The target is a histidine kinase from Pseudomonadota, possibly a single domain of it.

Target sequence: MRASDFRSFHEASKRSGVILSFGGDLSENILFSLGEVLKLRMRHEETDAAVAKRVFSIFVEQAQNVIRYSADKVAPAEPPGPARVSAGMIAVGTEAGRFFVVCGNEVGKTEVPRLRERLDEIATLSSDELKKVYREKLRQPPDEGSLGGSIGLIEIARRSSAPVEYDFQDLGAERSLFCLKAFI

Starting minibinder sequence: SNAEHNLSVYKQEAKFFMKEQGLKVPKEIKIKKDLTKEEEIDLAFDFQESFYDNDDEKSLEILEKVVA

Structure prediction before any mutation:
């Protein structure tokens, strides 16, 4: 990594108000440890308890989506194959008086249209409608195990204070980078 | 499955809550064996709602029904 690249990253991080970030292989154990660090950071920010719980809930939902649905994840039946963890990034920060949680992971290029359609559908629903949909979907299997079928997207949207933001970047080789940003 | 996703989230939230309340946090959250799957799903959902609403009394009540 060149110094100019690090400087650009550092300046962007400062402007974004990031208080916690993790890049690498996410697992259930790492998620728990990150959650503990997040709680300490929010106490240092003098965060209201209700807000801290909302941030934590969205953080967990986004992390579970990365763990379960990243295209980087390979879950072989036996070692020494790639771990069941997923490569991705998650960050928490503050922006204009609100917390945000942003994550990014690779998805299959063929998943992009359905994921975009799903997020657009979710954006049309009220918080009460999202609660009802979430409860109904708890008893249903996800559609083909894709991120677009994840009930975590519904919960992230329901608990957010503003419409979720998302973006895709084509990476070639049948992969796209998916980014999702939620505000609290 | 969706239920498995939700259970994973619930277990993280339950541990968070236990620590806030000064309770002993187990390494692994165990669900009571006498619950049906539907009862487990409904109680986990109800816990998450009360947890999110900062209703500590209700959250404790539900936690006692779910965790072995």
């Amino acid at each position: 990594m060149r110094a100019s690249d690090f400087r650009s990253f550092h300046e962007a991080s400062k402007r974004s108000g990031v208080i916690l970030s993790f890049g690498g292989d996410l697992s259930e154990n790492i998620l728990f440890s990150l959650g503990e660090v997040l709680k300490l950071r929010m106490r240092h920010e003098e965060t209201d308890a209700a807000v801290a719980k909302r941030v934590f809930s969205i953080f967990v939902e986004q992390a579970q989506n990365v763990i379960r649905y990243s295209a980087d994840k390979v879950a072989p039946a036996e070692p020494p194959g790639p771990a069941r963890v997923s490569a991705g990034m998650i960050a928490v920060g503050t922006e204009a008086g609100r917390f945000f949680v942003v994550c990014g992971n690779e998805v299959g290029k063929t998943e992009v249209p359905r994921l975009r359609e799903r997020l657009d559908e979710i954006a049309t629903l009220s918080s009460d409608e999202l609660k009802k949909v979430y409860r109904e979907k708890l008893r249903q299997p996800p559609d083909e195990g894709s991120l677009g079928g994840s009930i975590g997207l519904i919960e992230i949207a329901r608990r957010s204070s503003a419409p979720v933001e998302y973006d895709f970047q084509d990476l070639g080789a049948e992969r796209s980078l998916f980014c999702l940003k939620a505000f609290i | 499955s969706n239920a498995e996703h939700n259970l994973s989230v619930y277990k993280q939230e339950a541990k968070f809550f236990m620590k806030e309340q000064g309770l002993k946090v187990p390494k692994e959250i165990k669900i009571k064996k006498d619950l049906t799957k539907e009862e487990e799903i409904d109680l986990a959902f109800d816990f998450q709602e009360s947890f999110y609403d900062n209703d500590d009394e209700k959250s404790l009540e539900i936690l006692e029904k779910v965790v072995a």

Nothing here is measured: the structures and the outcomes are all computed predictions.

The first trial makes two substitutions in the binder, Q12W and I41F, and the variant is predicted to lose affinity. In helix 1, W12 lies against the same target residues as Q12 does, L31, F32 and V60, so the much larger ring finds no new partner. In helix 2, I41 rests on target L138, whereas F41 only grazes it. Either aromatic ring may fit poorly, but the trial cannot separate their effects. The starting design remains the baseline, meaning the best design so far and the one on which the next trial is made.

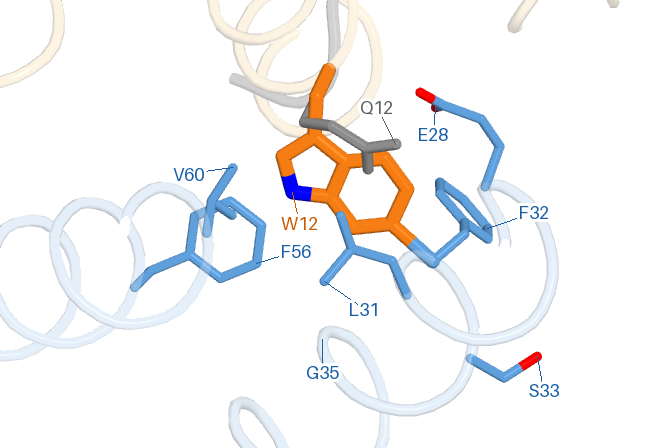
Binder substitution Q12W near target L31, F32 and V60, with the old side chain in gray, the new one in orange and target residues in blue. Here and below, any dashes link polar atoms that lie close in one sampled model; the text goes by what most predictions agree on, which may be fewer bonds.

Trial 2 is Y52F, in helix 2, and the modelled variant appears to be a stronger binder. Y52 leans on target R54 and R159 and hydrogen-bonds to the backbone of R159. Phenylalanine lacks the hydroxyl and gives up that bond, yet it keeps both arginine contacts and adds target K53 and S57. Lysine and arginine have long hydrocarbon stems beneath their charged tips, and a ring without the hydroxyl may settle among them more comfortably. Y52F is carried forward.

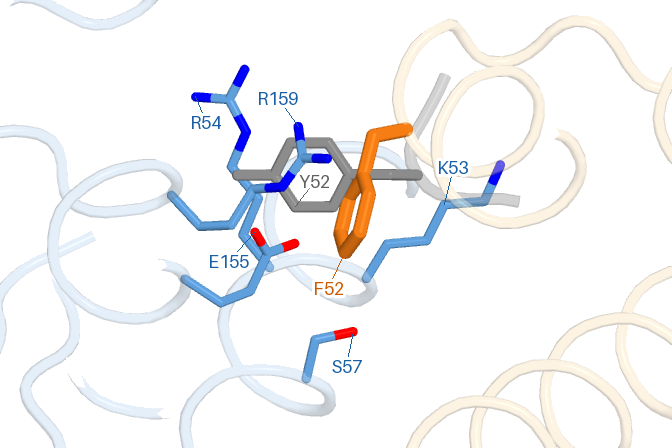
Binder substitution Y52F, with target K53, R54, S57 and R159.

In trial 3 the binder carries D53E, and its predicted association with the target is favored over the baseline. Binder D53, in helix 2, has no lasting contact with the target, while E53 forms a salt bridge with target R54. Glutamate offers the same charge on a side chain one methylene longer, so reach is a plausible explanation. Contacts also shift in helix 1, where binder Q12 gains a hydrogen bond to target E28, so the bridge may not be the whole story. D53E joins the baseline.

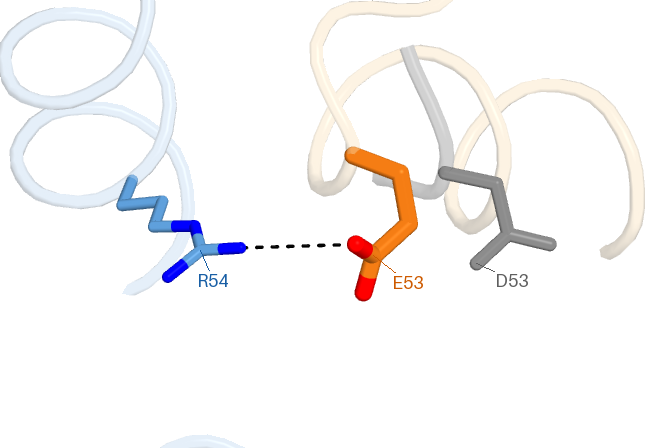
Binder substitution D53E, with target R54.

Trial 4, S1D, is classed by the prediction as affinity-neutral. At the binder's N-terminus, S1 merely brushes target R68 and P142, and D1 brushes only P142. An acid could in principle pair with the arginine, but no salt bridge appears, and the position seems too peripheral to matter much. The baseline keeps S1.

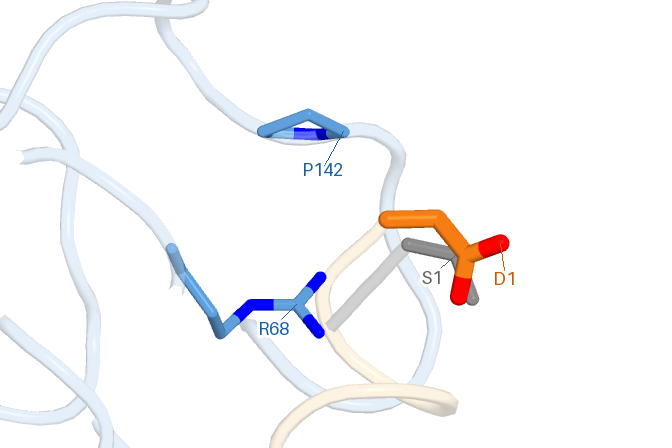
Binder substitution S1D, with target R68 and P142.

Trial 5 makes E49N in helix 2, and the variant is expected to keep the affinity of the baseline. E49 forms salt bridges with target K131, R158 and R159, but also sits near the like charge of target E155. Neutral N49 hydrogen-bonds to R158 and R159 instead, so lost attraction may be offset by relief from repulsion. The bridge from binder E53 to target R54 also disappears, a reason not to lean too heavily on that contact alone. E49 stays.

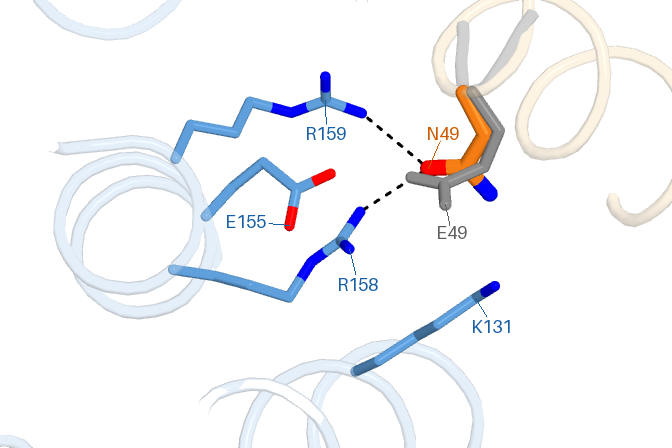
Binder substitution E49N, with target K131, E155, R158 and R159.

Trial 6 reverses a charge in helix 1 with E13K, and in the modelled complex the variant seems no different as a binder. E13 lies against target F56 and S57 and hydrogen-bonds to S57. K13 preserves the packing and loses the bond. Since opposite charges fare alike, neither the charge nor the hydrogen bond appears decisive here. The substitution is not kept.

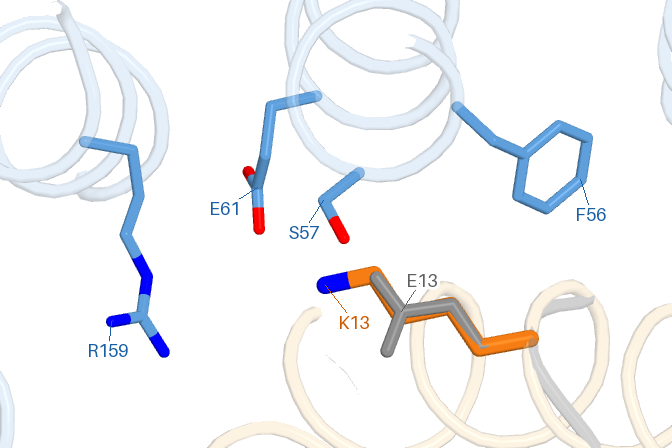
Binder substitution E13K, with target F56, S57, E61 and R159.

With F51Y, in trial 7, the computed association is disfavored relative to the baseline. Both rings sit against target K53 and F56 from helix 2, so the direct contacts do not explain the drop. Nearby, however, binder E20 loses its salt bridge to target K53. The added hydroxyl may disturb that arrangement, or be costly to shield from water, though both ideas are inferences. The baseline retains F51.

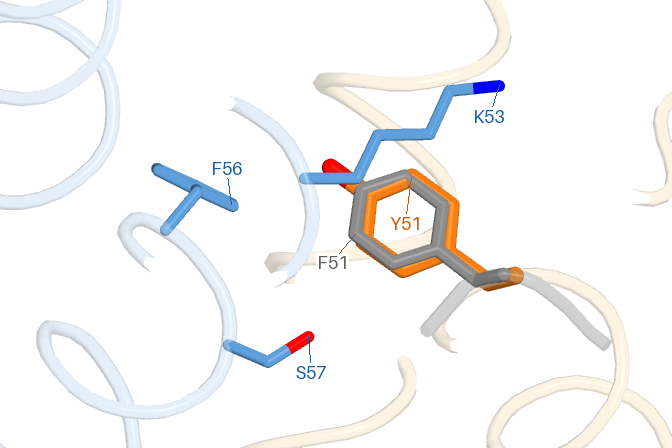
Binder substitution F51Y, with target K53, F56 and S57.

Trial 8, Q48N, falls in the affinity-neutral class by prediction. This helix 2 residue hydrogen-bonds to target R159 through its own backbone, both before and after the side chain is shortened. A main-chain contact can survive a substitution as long as the helix holds its place, which probably accounts for the tolerance. Q48 stays.

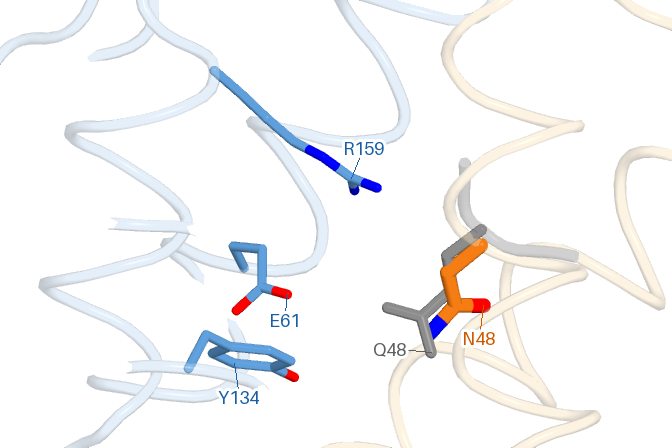
Binder substitution Q48N, with target E61, Y134 and R159.

Trial 9 is E13N, and the variant is predicted to match the baseline's affinity. Where E13 has packing against target F56 and S57 and a hydrogen bond to the serine, the shorter N13 only skims F56, S57 and V60. Taken with E13K, this suggests that even the packing at position 13 contributes little. A residue can sit in an interface without doing much to hold it together. The baseline is unchanged.

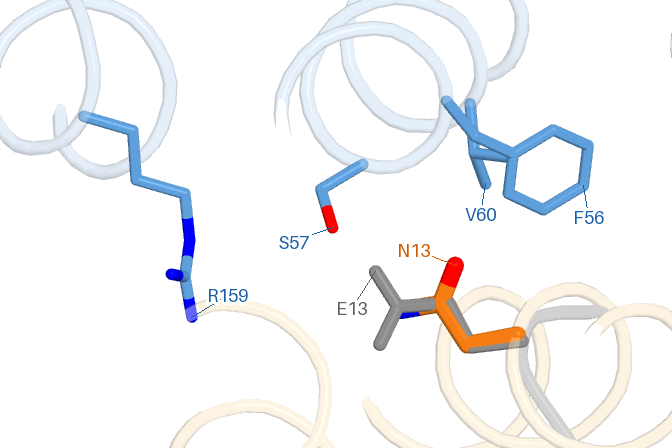
Binder substitution E13N, with target F56, S57 and V60.

Trial 10 combines F52G and E53V, and the modelled variant looks like a weaker binder. F52 nestles against target R54, S57 and R159, with a hydrogen bond from its backbone to R54, while G52 scarcely reaches the two arginines. V53 loses the salt bridge to R54 and finds no steady contact in its place. Glycine and valine are also poorer helix formers than the residues they replace. Lost packing, lost charge pairing and a less stable helix could all contribute, and neither substitution can be singled out. Both are discarded.

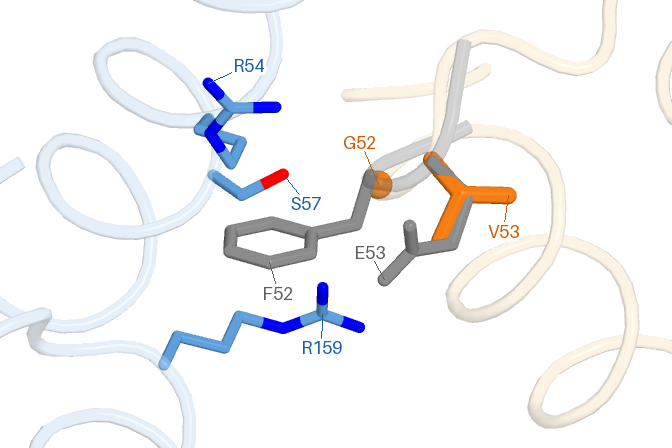
Binder substitutions F52G and E53V, with target R54, S57 and R159.

For the binder carrying F51D, in trial 11, the predicted association is strongly disfavored relative to the baseline. D51 gains a salt bridge with target K53, but the ring's packing against K53 and F56 is gone, and binder E13 also loses touch with target F56 and S57. An ion pair apparently cannot replace nonpolar contact here, perhaps because a carboxylate is expensive to strip of water beside an aromatic surface. Together with F51Y, this points to a preference for a wholly nonpolar side chain. F51 stays.

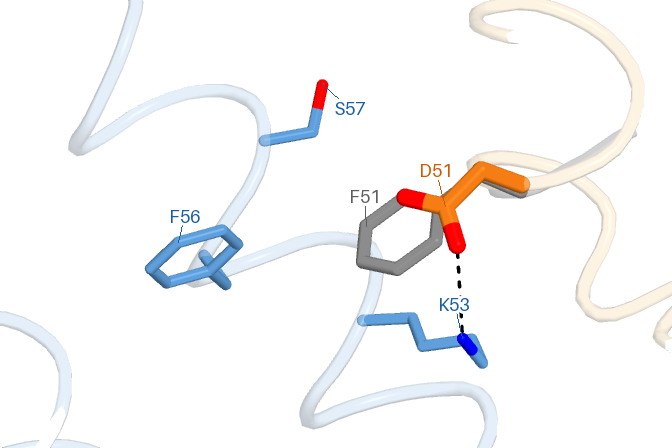
Binder substitution F51D, with target K53, F56 and S57.

Trial 12 pairs N2G with E20D, both in helix 1, and is computed to be affinity-neutral. N2 hydrogen-bonds to the backbone of target K137 and Q140 and rests against K137, P142 and I151, whereas G2 makes only glancing contact with target L138 and I151. D20 keeps the salt bridge that E20 makes to target K53. New contacts elsewhere, including a bridge from binder E4 to target R68, may compensate for the missing asparagine, although the pairing hides each substitution's own effect. Neither is carried forward.

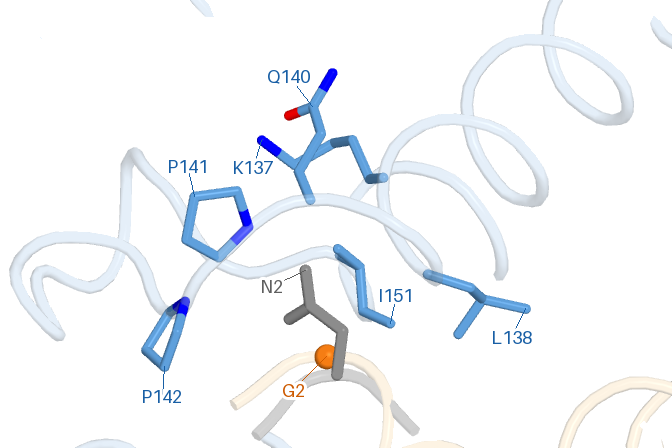
Binder substitution N2G, with target K137, L138, Q140, P142 and I151.

Trial 13 brings E13Q and F52W together, and the variant is predicted to gain affinity. Q13 keeps the hydrogen bond to target S57 but gives up the packing on F56 and S57. W52 retains the contacts of F52 with target R54, S57 and R159, including the backbone hydrogen bond, and its larger ring also reaches target I58. That added nonpolar contact is an attractive explanation, given how tolerant position 13 is in earlier trials, but F52W is not tested alone and the gain belongs to the pair. Both enter the baseline.

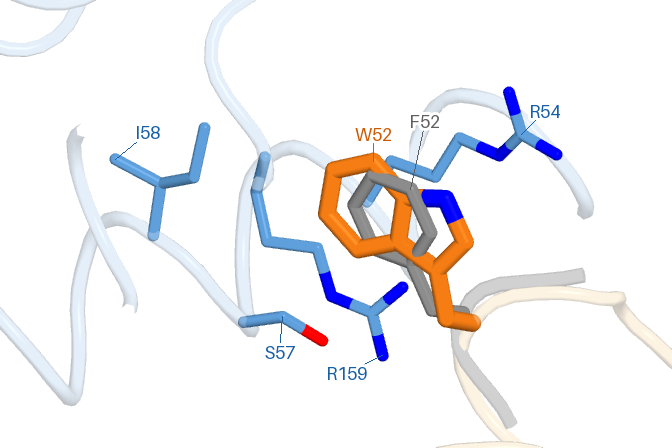
Binder substitution F52W, with target R54, S57, I58 and R159.

Trial 14 makes F45Q in helix 2, and the variant, modelled with the target, seems to bind about as well as the baseline. F45 spreads across target K131, Y134, R135 and L138, while Q45 keeps only Y134 and L138. Binder E49 also loses its bridge to target K131. The contacts do not show why these losses cost so little, but an aromatic ring seems not to be required here. The baseline keeps F45.

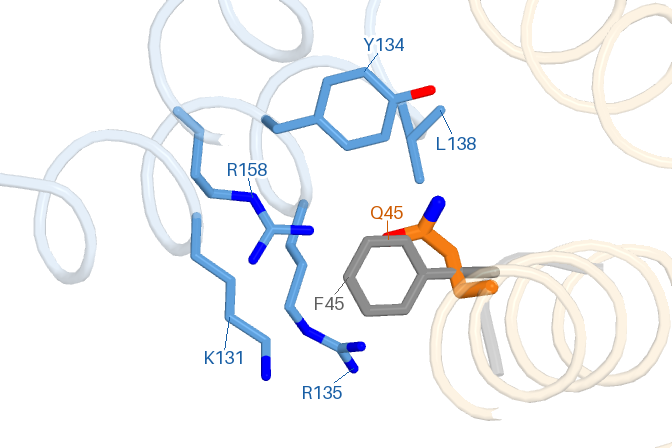
Binder substitution F45Q, with target K131, Y134, R135 and L138.

In trial 15 the binder carries V9I and D42E, and its computed association is on par with the baseline. In helix 1, I9 keeps the contacts of V9 with target V60 and E61 and adds Q64. In helix 2, E42 keeps the salt bridge of D42 to target R139 and adds R135. Extra contacts do not guarantee a gain, perhaps because larger side chains give up more freedom and more water on binding. Neither substitution is kept.

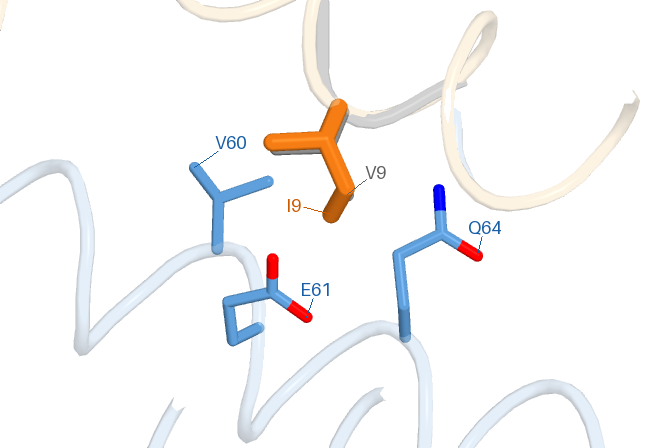
Binder substitution V9I, with target V60, E61 and Q64.

The best design overall is the one from trial 13, which differs from the start by E13Q, Y52W (by way of phenylalanine) and D53E. It is predicted to be a far better binder than the starting design, and its interface is modelled with confidence.

Final sequence: SNAEHNLSVYKQQAKFFMKEQGLKVPKEIKIKKDLTKEEEIDLAFDFQESFWENDDEKSLEILEKVVA

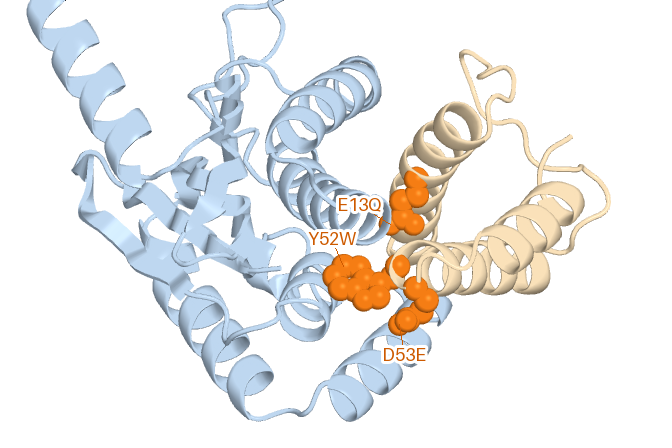
The whole final complex, with the target in pale blue, the binder in pale orange and the side chains changed by E13Q, Y52W and D53E as orange spheres.

Against this target, the predictions favor neighboring aromatic residues on binder helix 2. Position 51 does best as phenylalanine, lying against target K53 and F56. Position 52 favors a large, mostly nonpolar ring among target R54, S57, I58 and R159: phenylalanine improves on tyrosine, and tryptophan, accompanied by Q13, does better still. Beside them, position 53 favors glutamate, which reaches target R54 where aspartate does not.

The rest of the modelled interface includes helix 1 packing along target L31, F32, F56 and V60, and binder acids facing target K53, K131, R139, R158 and R159. Binder positions 1, 2, 9, 13, 20, 42, 45, 48 and 49 tolerate the substitutions tried, some only as pairs. The predictions advise against a hydroxyl or, above all, an acid at position 51, against removing the ring at 52 together with the acid at 53, and against placing bulky aromatics at both 12 and 41.